# Mutating a minibinder against a bacterial nucleotidyltransferase domain protein

The target is a bacterial polymerase beta nucleotidyltransferase domain-containing protein.

Target sequence: MNNQVRDRRREKFLNILQVNGVGLAYFLGSQKELGPARLRGETVEGKPDSDLDLGVVLLEHPLDYWEGQKLRQRLEEALAPLFAPLRLHLLLLEEENAHVQYAAIRGLQAYAVNEDFARRYRRRVLTLYGDWHSWWP

Starting minibinder sequence: DRIRRLILRALRRRPFSRAVLAALRRLLQQAEYADRQIREYGRRISRARGEDDDDEFDRAVSALIEFSRQVRKDAREALRIIAAA

Backbone model:
Amino acid sequence: MNNQVRDRRREKFLNILQVNGVGLAYFLGSQKELGPARLRGETVEGKPDSDLDLGVVLLEHPLDYWEGQKLRQRLEEALAPLFAPLRLHLLLLEEENAHVQYAAIRGLQAYAVNEDFARRYRRRVLTLYGDWHSWWP
Amino acid sequence: DRIRRLILRALRRRPFSRAVLAALRRLLQQAEYADRQIREYGRRISRARGEDDDDEFDRAVSALIEFSRQVRKDAREALRIIAAA
Repeated sequence: MNNQVRDRRREKFLNILQVNGVGLAYFLGSQKELGPARLRGETVEGKPDSDLDLGVVLLEHPLDYWEGQKLRQRLEEALAPLFAPLRLHLLLLEEENAHVQYAAIRGLQAYAVNEDFARRYRRRVLTLYGDWHSWWP
Repeated sequence: DRIRRLILRALRRRPFSRAVLAALRRLLQQAEYADRQIREYGRRISRARGEDDDDEFDRAVSALIEFSRQVRKDAREALRIIAAA
């Protein structure tokens, strides 16, 4: 049944995130609606020159920048088959500027380890974005 | 601006080789360019939000993501040179 296929694909997605210490995930950008569609098992057609952007927040962000980049790539490679034929671009949101992080929380939430973690991140982003707005004419 | 300040402080900490100084100069120039472009993307994003233009908002965000990815890619070599020093 469609529910069983959706559950297996979604379960694999969630398991990969959990095993890799992800606390929160959002789809964002121009193709954001195609992310959830792929997780539901739907056939999708993306734009050939555009990526599906998935932003994640780690439970413990690496202190070493290069360790973060290795994790980013490993996670991207593990998740990419779930979203084929779309090209997945994984972002570590805490390394992105406030505009991208703001876009993520306005995007489509795909995973949260718990609601408190998600609320704390959202509050942090809104503070960051508010500070940027108040200093920028 | 934060990146520029960090680079200037690193220059004060110790004498550096000519290669390290060139890498730091490239990072400073790149940071200044990136800062200007991010402000332009921010204005584009804010305008799309104010006009309730969801498609332009998402396009501007995607463009900013790609620009940021390229900036980090270009900076990576220089950061390795500095870290190795």

Every structure and outcome here is a model's prediction, and none comes from an experiment.

## The face of the binder's third helix

How would binding shift if the binder took on L64T? It would likely weaken. Leu64, on the binder's third helix, rests against the target's His99 and Val100, whereas threonine only grazes target Asn97 and Val100. The shorter, more polar side chain probably covers this patch less well.

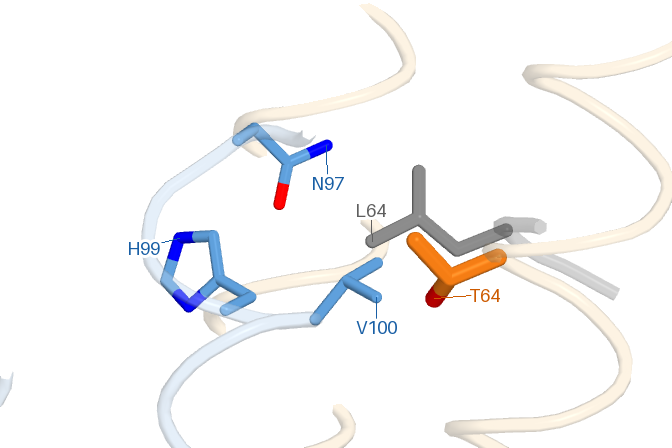
L64T, with the old side chain in gray, the new one in orange, and target Asn97, His99 and Val100 in blue. Dashes in these pictures mark polar contacts in a single prediction; only those that persist from model to model count as bonds in the text.

What happens to binding with F57M instead? Predicted binding drops sharply. The binder's Phe57, on the same helix, lies against target Tyr102, Ala103 and Arg106, and with methionine the binder cannot be placed reliably. A flexible chain may be a poor substitute for a broad, rigid ring.

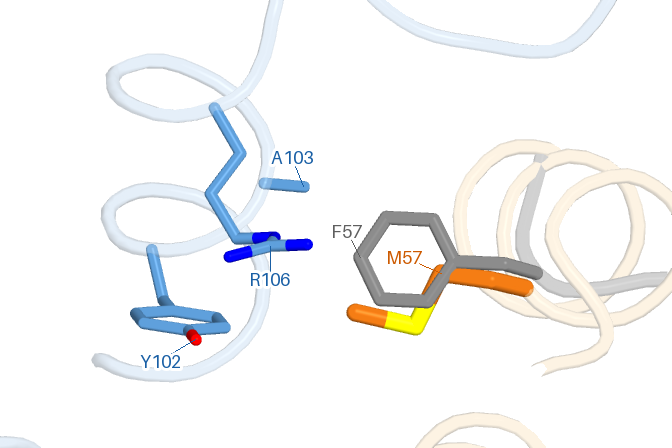
F57M beside target Tyr102, Ala103 and Arg106.

Is S62L likely to harm binding? Yes, the predicted harm is large. The binder's Ser62 hydrogen-bonds to target Ser30, including its backbone, while the leucine variant has no dependable bound arrangement. Leucine lacks a hydroxyl and may be too bulky for so close an approach.

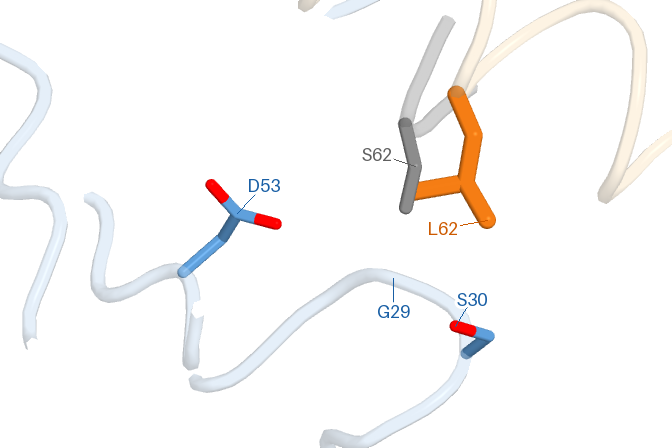
S62L beside target Gly29, Ser30 and Asp53.

Would you expect R69L to loosen the binder's hold? Yes, the modelled hold loosens greatly. The binder's Arg69 forms a salt bridge with target Asp51 and leans on target His89. With leucine, no convincing complex emerges, plausibly because the charge pairing is gone. The starting design remains the running best.

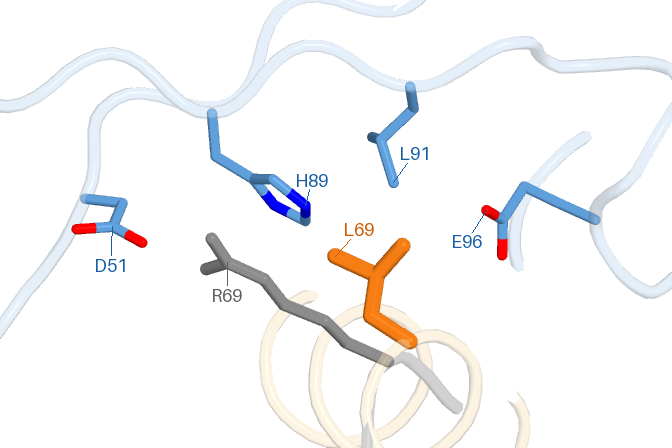
R69L, laid onto the earlier design's pose, with target Asp51, His89, Leu91 and Glu96.

## In and around the contact surface

How would binding respond to I3H, on the binder's first helix? It would probably strengthen. Neither isoleucine nor histidine keeps a lasting contact with the target, so the contacts do not explain the gain. I3H is carried forward in the running best.

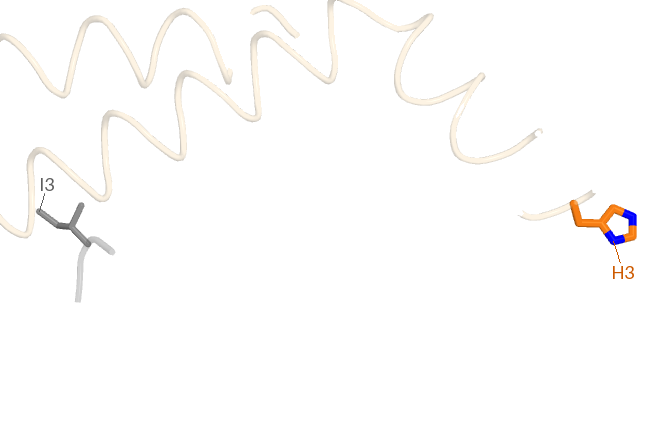
I3H, with the old binder laid onto the new pose and no target residue near enough to draw.

What happens if L64T is now added to I3H? Predicted binding decreases steeply. The binder's Leu64 touches target His99 and Val100, but threonine keeps only Val100. In both backgrounds, then, threonine gives up His99, which suggests that leucine's reach matters.

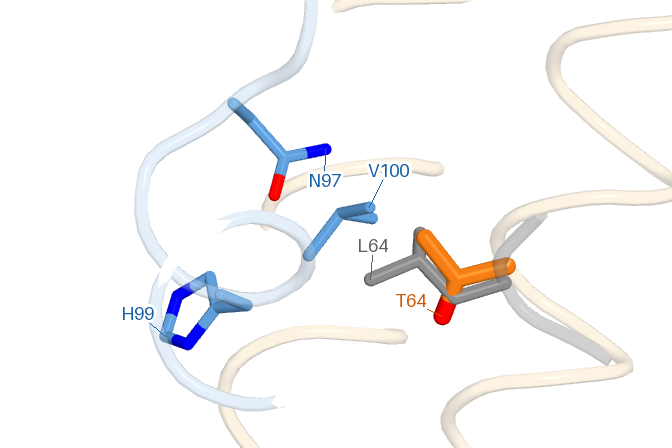
L64T beside target Asn97, His99 and Val100.

Is S46F likely to be harmful? No, it is likely neutral. Ser46, on the binder's second helix, skims target Tyr129, His133 and Pro137. Phenylalanine settles against His133, and elsewhere binder Arg2 meets target Tyr65. These contacts bring no clear advantage, and the mutation is left behind.

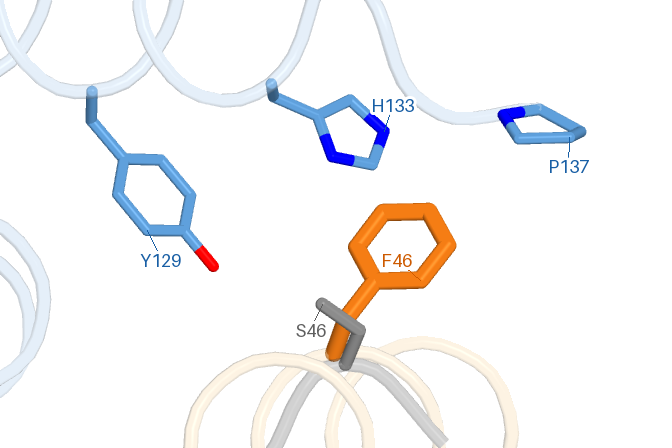
S46F beside target Tyr129, His133 and Pro137.

Would you expect G50R to loosen the hold? No, the predicted hold is about the same. Neither glycine nor arginine at this second-helix position engages the target consistently. Binder Arg43 loses its contact with target Trp136, apparently at little cost. The running best keeps Gly50.

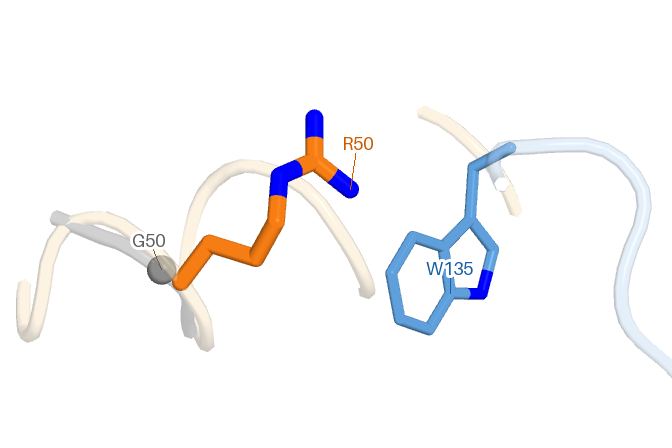
G50R beside target Trp135.

How would binding shift with S68L? It would likely weaken a great deal. Ser68, on the binder's third helix, only brushes target Glu96 and Asn97, yet leucine leaves the binder without a trustworthy placement. A light contact need not mean spare room, and serine may suit this spot because it is small.

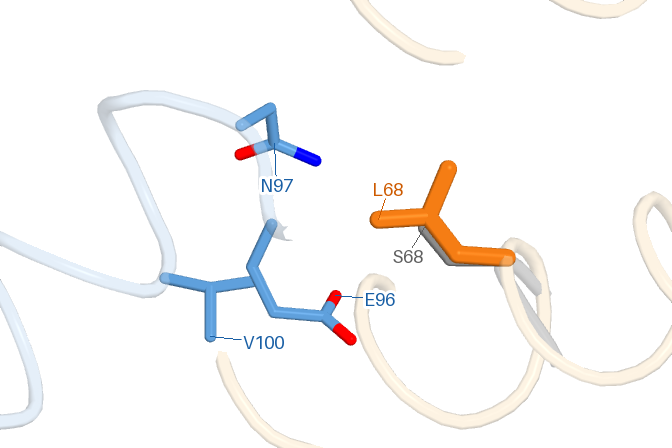
S68L, laid onto the earlier design's pose, with target Glu96, Asn97 and Val100.

Suppose the binder takes on R43Y: what happens to binding? In the prediction, it roughly stays put. Arg43, on the binder's second helix, lies against target Trp136, while tyrosine finds no regular partner. Binder Asp58 also slips away from target Ser30. Neither contact seems essential, and the running best is unchanged.

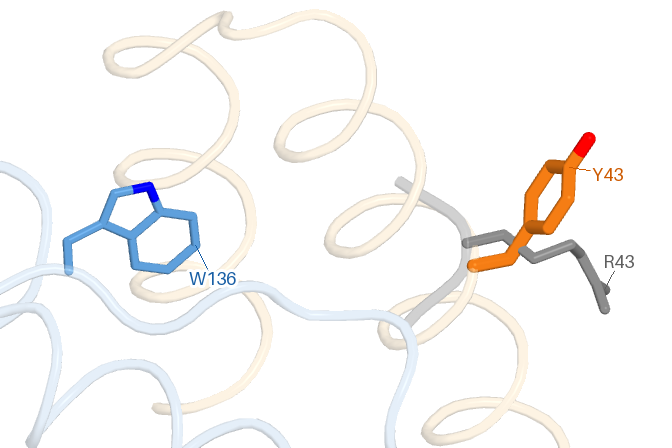
R43Y beside target Trp136.

## Polar contacts and the patch around target His99

Is D58Q likely to hurt binding? Yes, it is predicted to hurt badly. Asp58, on the binder's third helix, sits against target Gly29, Ser30 and Lys32 and forms a salt bridge with that lysine. Glutamine keeps only Gly29, hydrogen-bonding to its backbone, and binder Arg49 loses its hydrogen bond to target Tyr102. The neutral amide probably cannot make up for the lost charge pair.

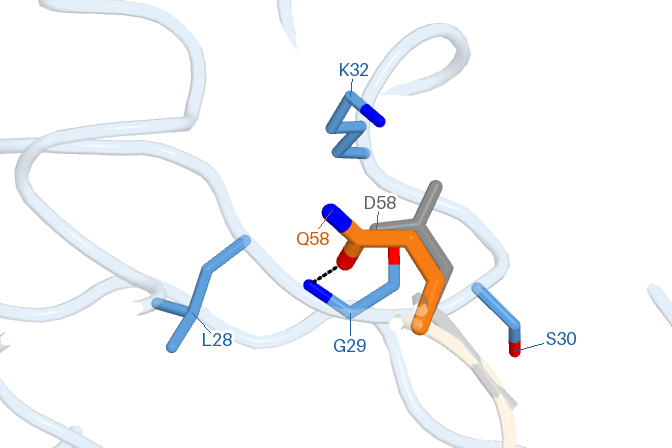
D58Q beside target Leu28, Gly29, Ser30 and Lys32.

Would R69K loosen the binder's grip? No, the computed grip is essentially unchanged. Lysine retains the salt bridge to target Asp51 and the contact with target His89, though not the hydrogen bond that arginine makes to His89 in the running best. Set beside R69L, this suggests that positive charge is what counts. Arg69 stays in the binder.

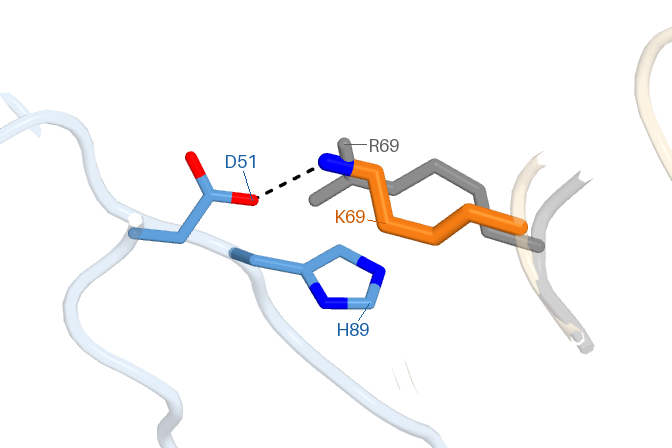
R69K beside target Asp51 and His89.

How would binding change with I38S? It would probably weaken. Ile38, on the binder's second helix, lightly touches target Asn97 and His99, and serine holds on to neither. A new salt bridge between binder Asp54 and target Arg106 does not compensate. Isoleucine may also support the binder's own fold, though the contacts cannot establish that.

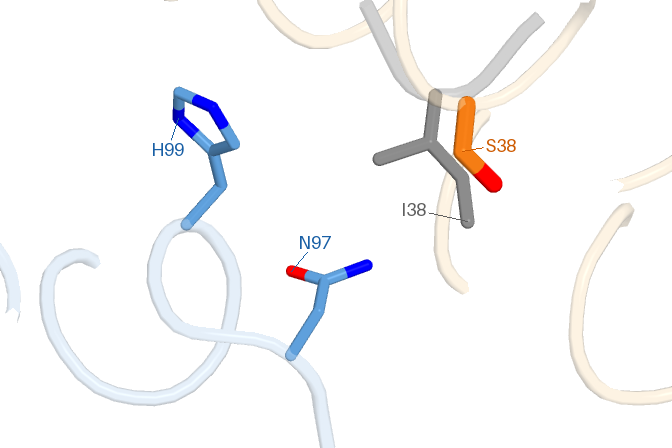
I38S beside target Asn97 and His99.

What does L64M do to binding? Predicted binding decreases. Like leucine, methionine contacts target His99 and Val100. Elsewhere, binder Arg69 comes near the similarly charged target Arg87, and binder Arg43 leaves target Trp136. Since threonine also fares worse, the site seems to prefer leucine's particular size and branched shape.

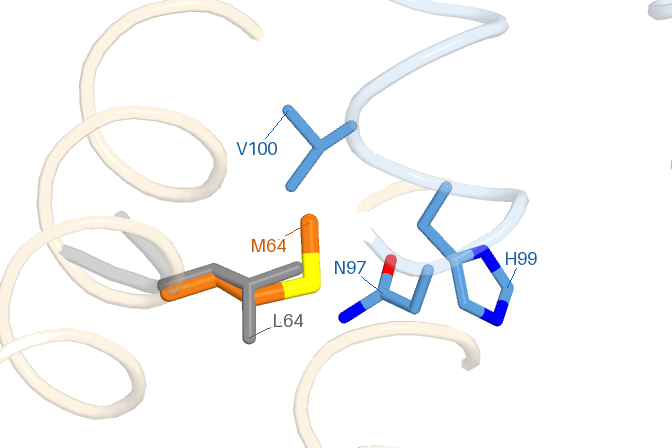
L64M beside target Asn97, His99 and Val100.

Is S62L likely to be harmful with I3H present? Yes, likely very harmful. As in the earlier round, the serine that hydrogen-bonds to target Ser30 is gone, and the binder's position becomes uncertain. The repeat supports the idea that this spot needs a small polar side chain.

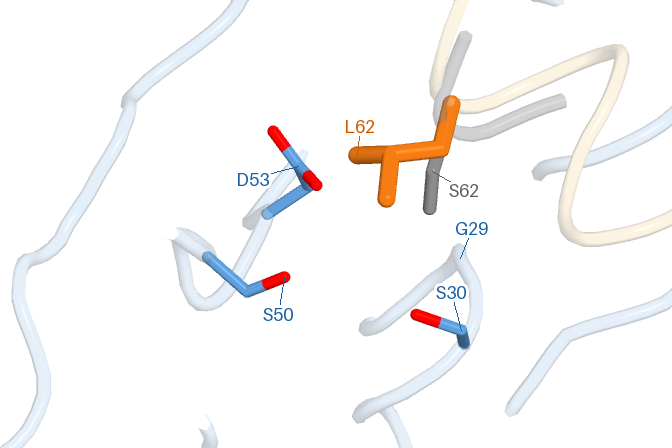
S62L beside target Gly29, Ser30, Ser50 and Asp53.

## Near target Trp66, His133 and Leu91

Would you expect R76E to loosen the hold? No, it is predicted to tighten it. Arg76, on the binder's third helix, rests on target Trp66. Glutamate keeps that contact and also lies against target Tyr65, hydrogen-bonding to it.

Nearby, binder Arg72 gains a hydrogen bond to target Tyr65 and a salt bridge with target Glu95, while farther off binder Ser46 hydrogen-bonds to target His133. A carboxylate is a good partner for a tyrosine hydroxyl, and it may also steady Arg72, one helical turn away. R76E joins I3H in the running best.

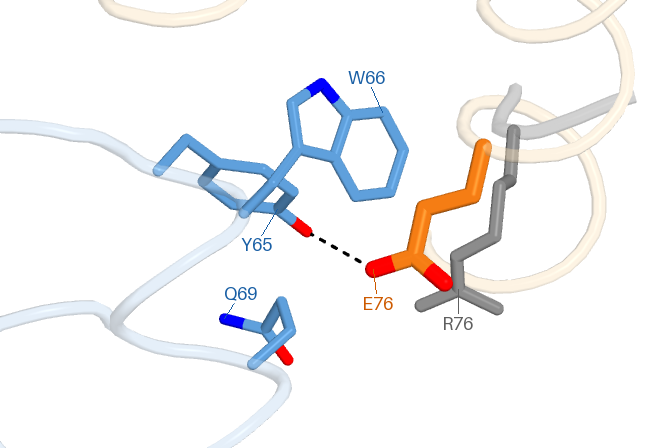
R76E beside target Tyr65, Trp66 and Gln69.

How would binding shift if this running best took on S46F? It would probably hardly move. The hydrogen bond from binder Ser46 to target His133 gives way to a ring lying against that histidine, and binder Arg80 picks up target Trp66. The exchange appears about even, so serine stays.

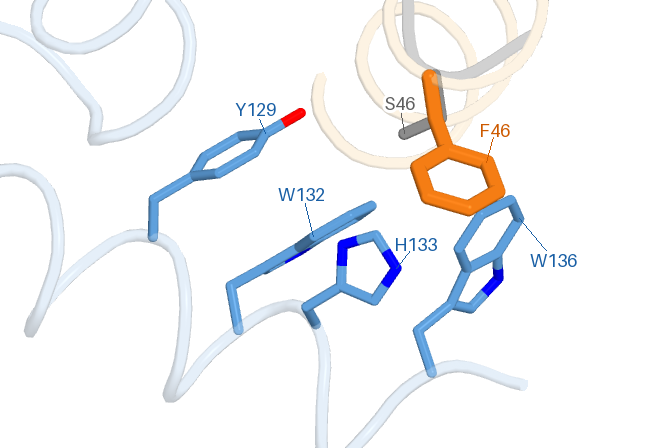
S46F beside target Tyr129, Trp132, His133 and Trp136.

What happens to binding with I65L? Predicted binding falls a long way. Ile65, on the binder's third helix, nestles among target Leu28, Asp53, Leu91 and Val100. Leucine touches the same residues, but neighboring binder Leu64 loses target His99. The contacts explain so large a drop only in part, although moving the side chain's branch point may disturb a close fit. The mutation is not kept.

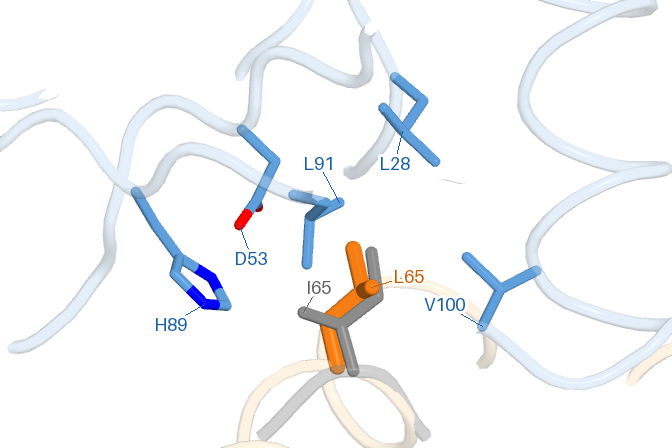
I65L beside target Leu28, Asp53, His89, Leu91 and Val100.

## The whole interface

The best design overall is I3H+R76E, which is predicted to bind far better than the starting design and has a confidently modelled interface.

Final sequence: DRHRRLILRALRRRPFSRAVLAALRRLLQQAEYADRQIREYGRRISRARGEDDDDEFDRAVSALIEFSRQVRKDAEEALRIIAAA

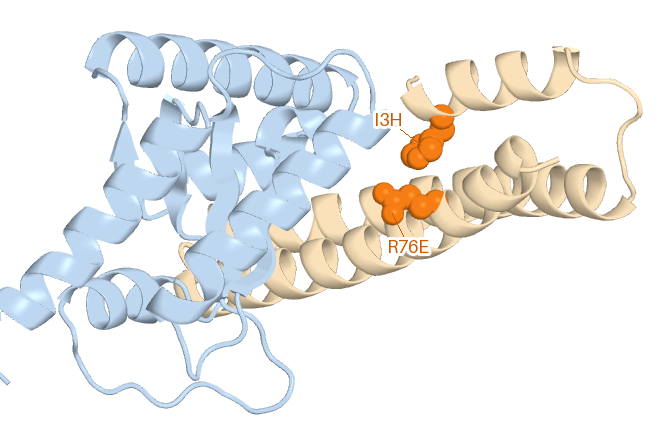
The whole final complex, with the target in pale blue, the binder in pale orange and the side chains changed by I3H+R76E as orange spheres.

The predictions favor a binder whose third helix carries the interface, with closely fitted nonpolar side chains. They prefer aromatic Phe57 against target Tyr102 and Ala103, Leu64 against target His99 and Val100, and beta-branched Ile65 among target Leu28, Leu91 and Val100.

They also favor matched polar partners along that helix: a negative charge at binder position 58 for target Lys32, a small hydrogen-bonding serine at 62 for target Ser30, and arginine or lysine at 69 for target Asp51. Glutamate at binder position 76 is preferred to arginine beside target Tyr65 and Trp66, where binder Arg72 joins in by pairing with target Glu95 and Glu96. Histidine at binder position 3 is favored for reasons the contacts do not reveal.

On the binder's second helix, positions 43, 46 and 50 tolerate the mutations tried without gaining from them. The predictions argue against putting a bulky side chain at binder position 62 or 68, removing the charge at 58 or 69, and shrinking 38 or 64 to a small polar residue. They disfavor even the conservative-looking swaps tried at 57, 64 and 65, where shape appears to matter along with hydrophobicity.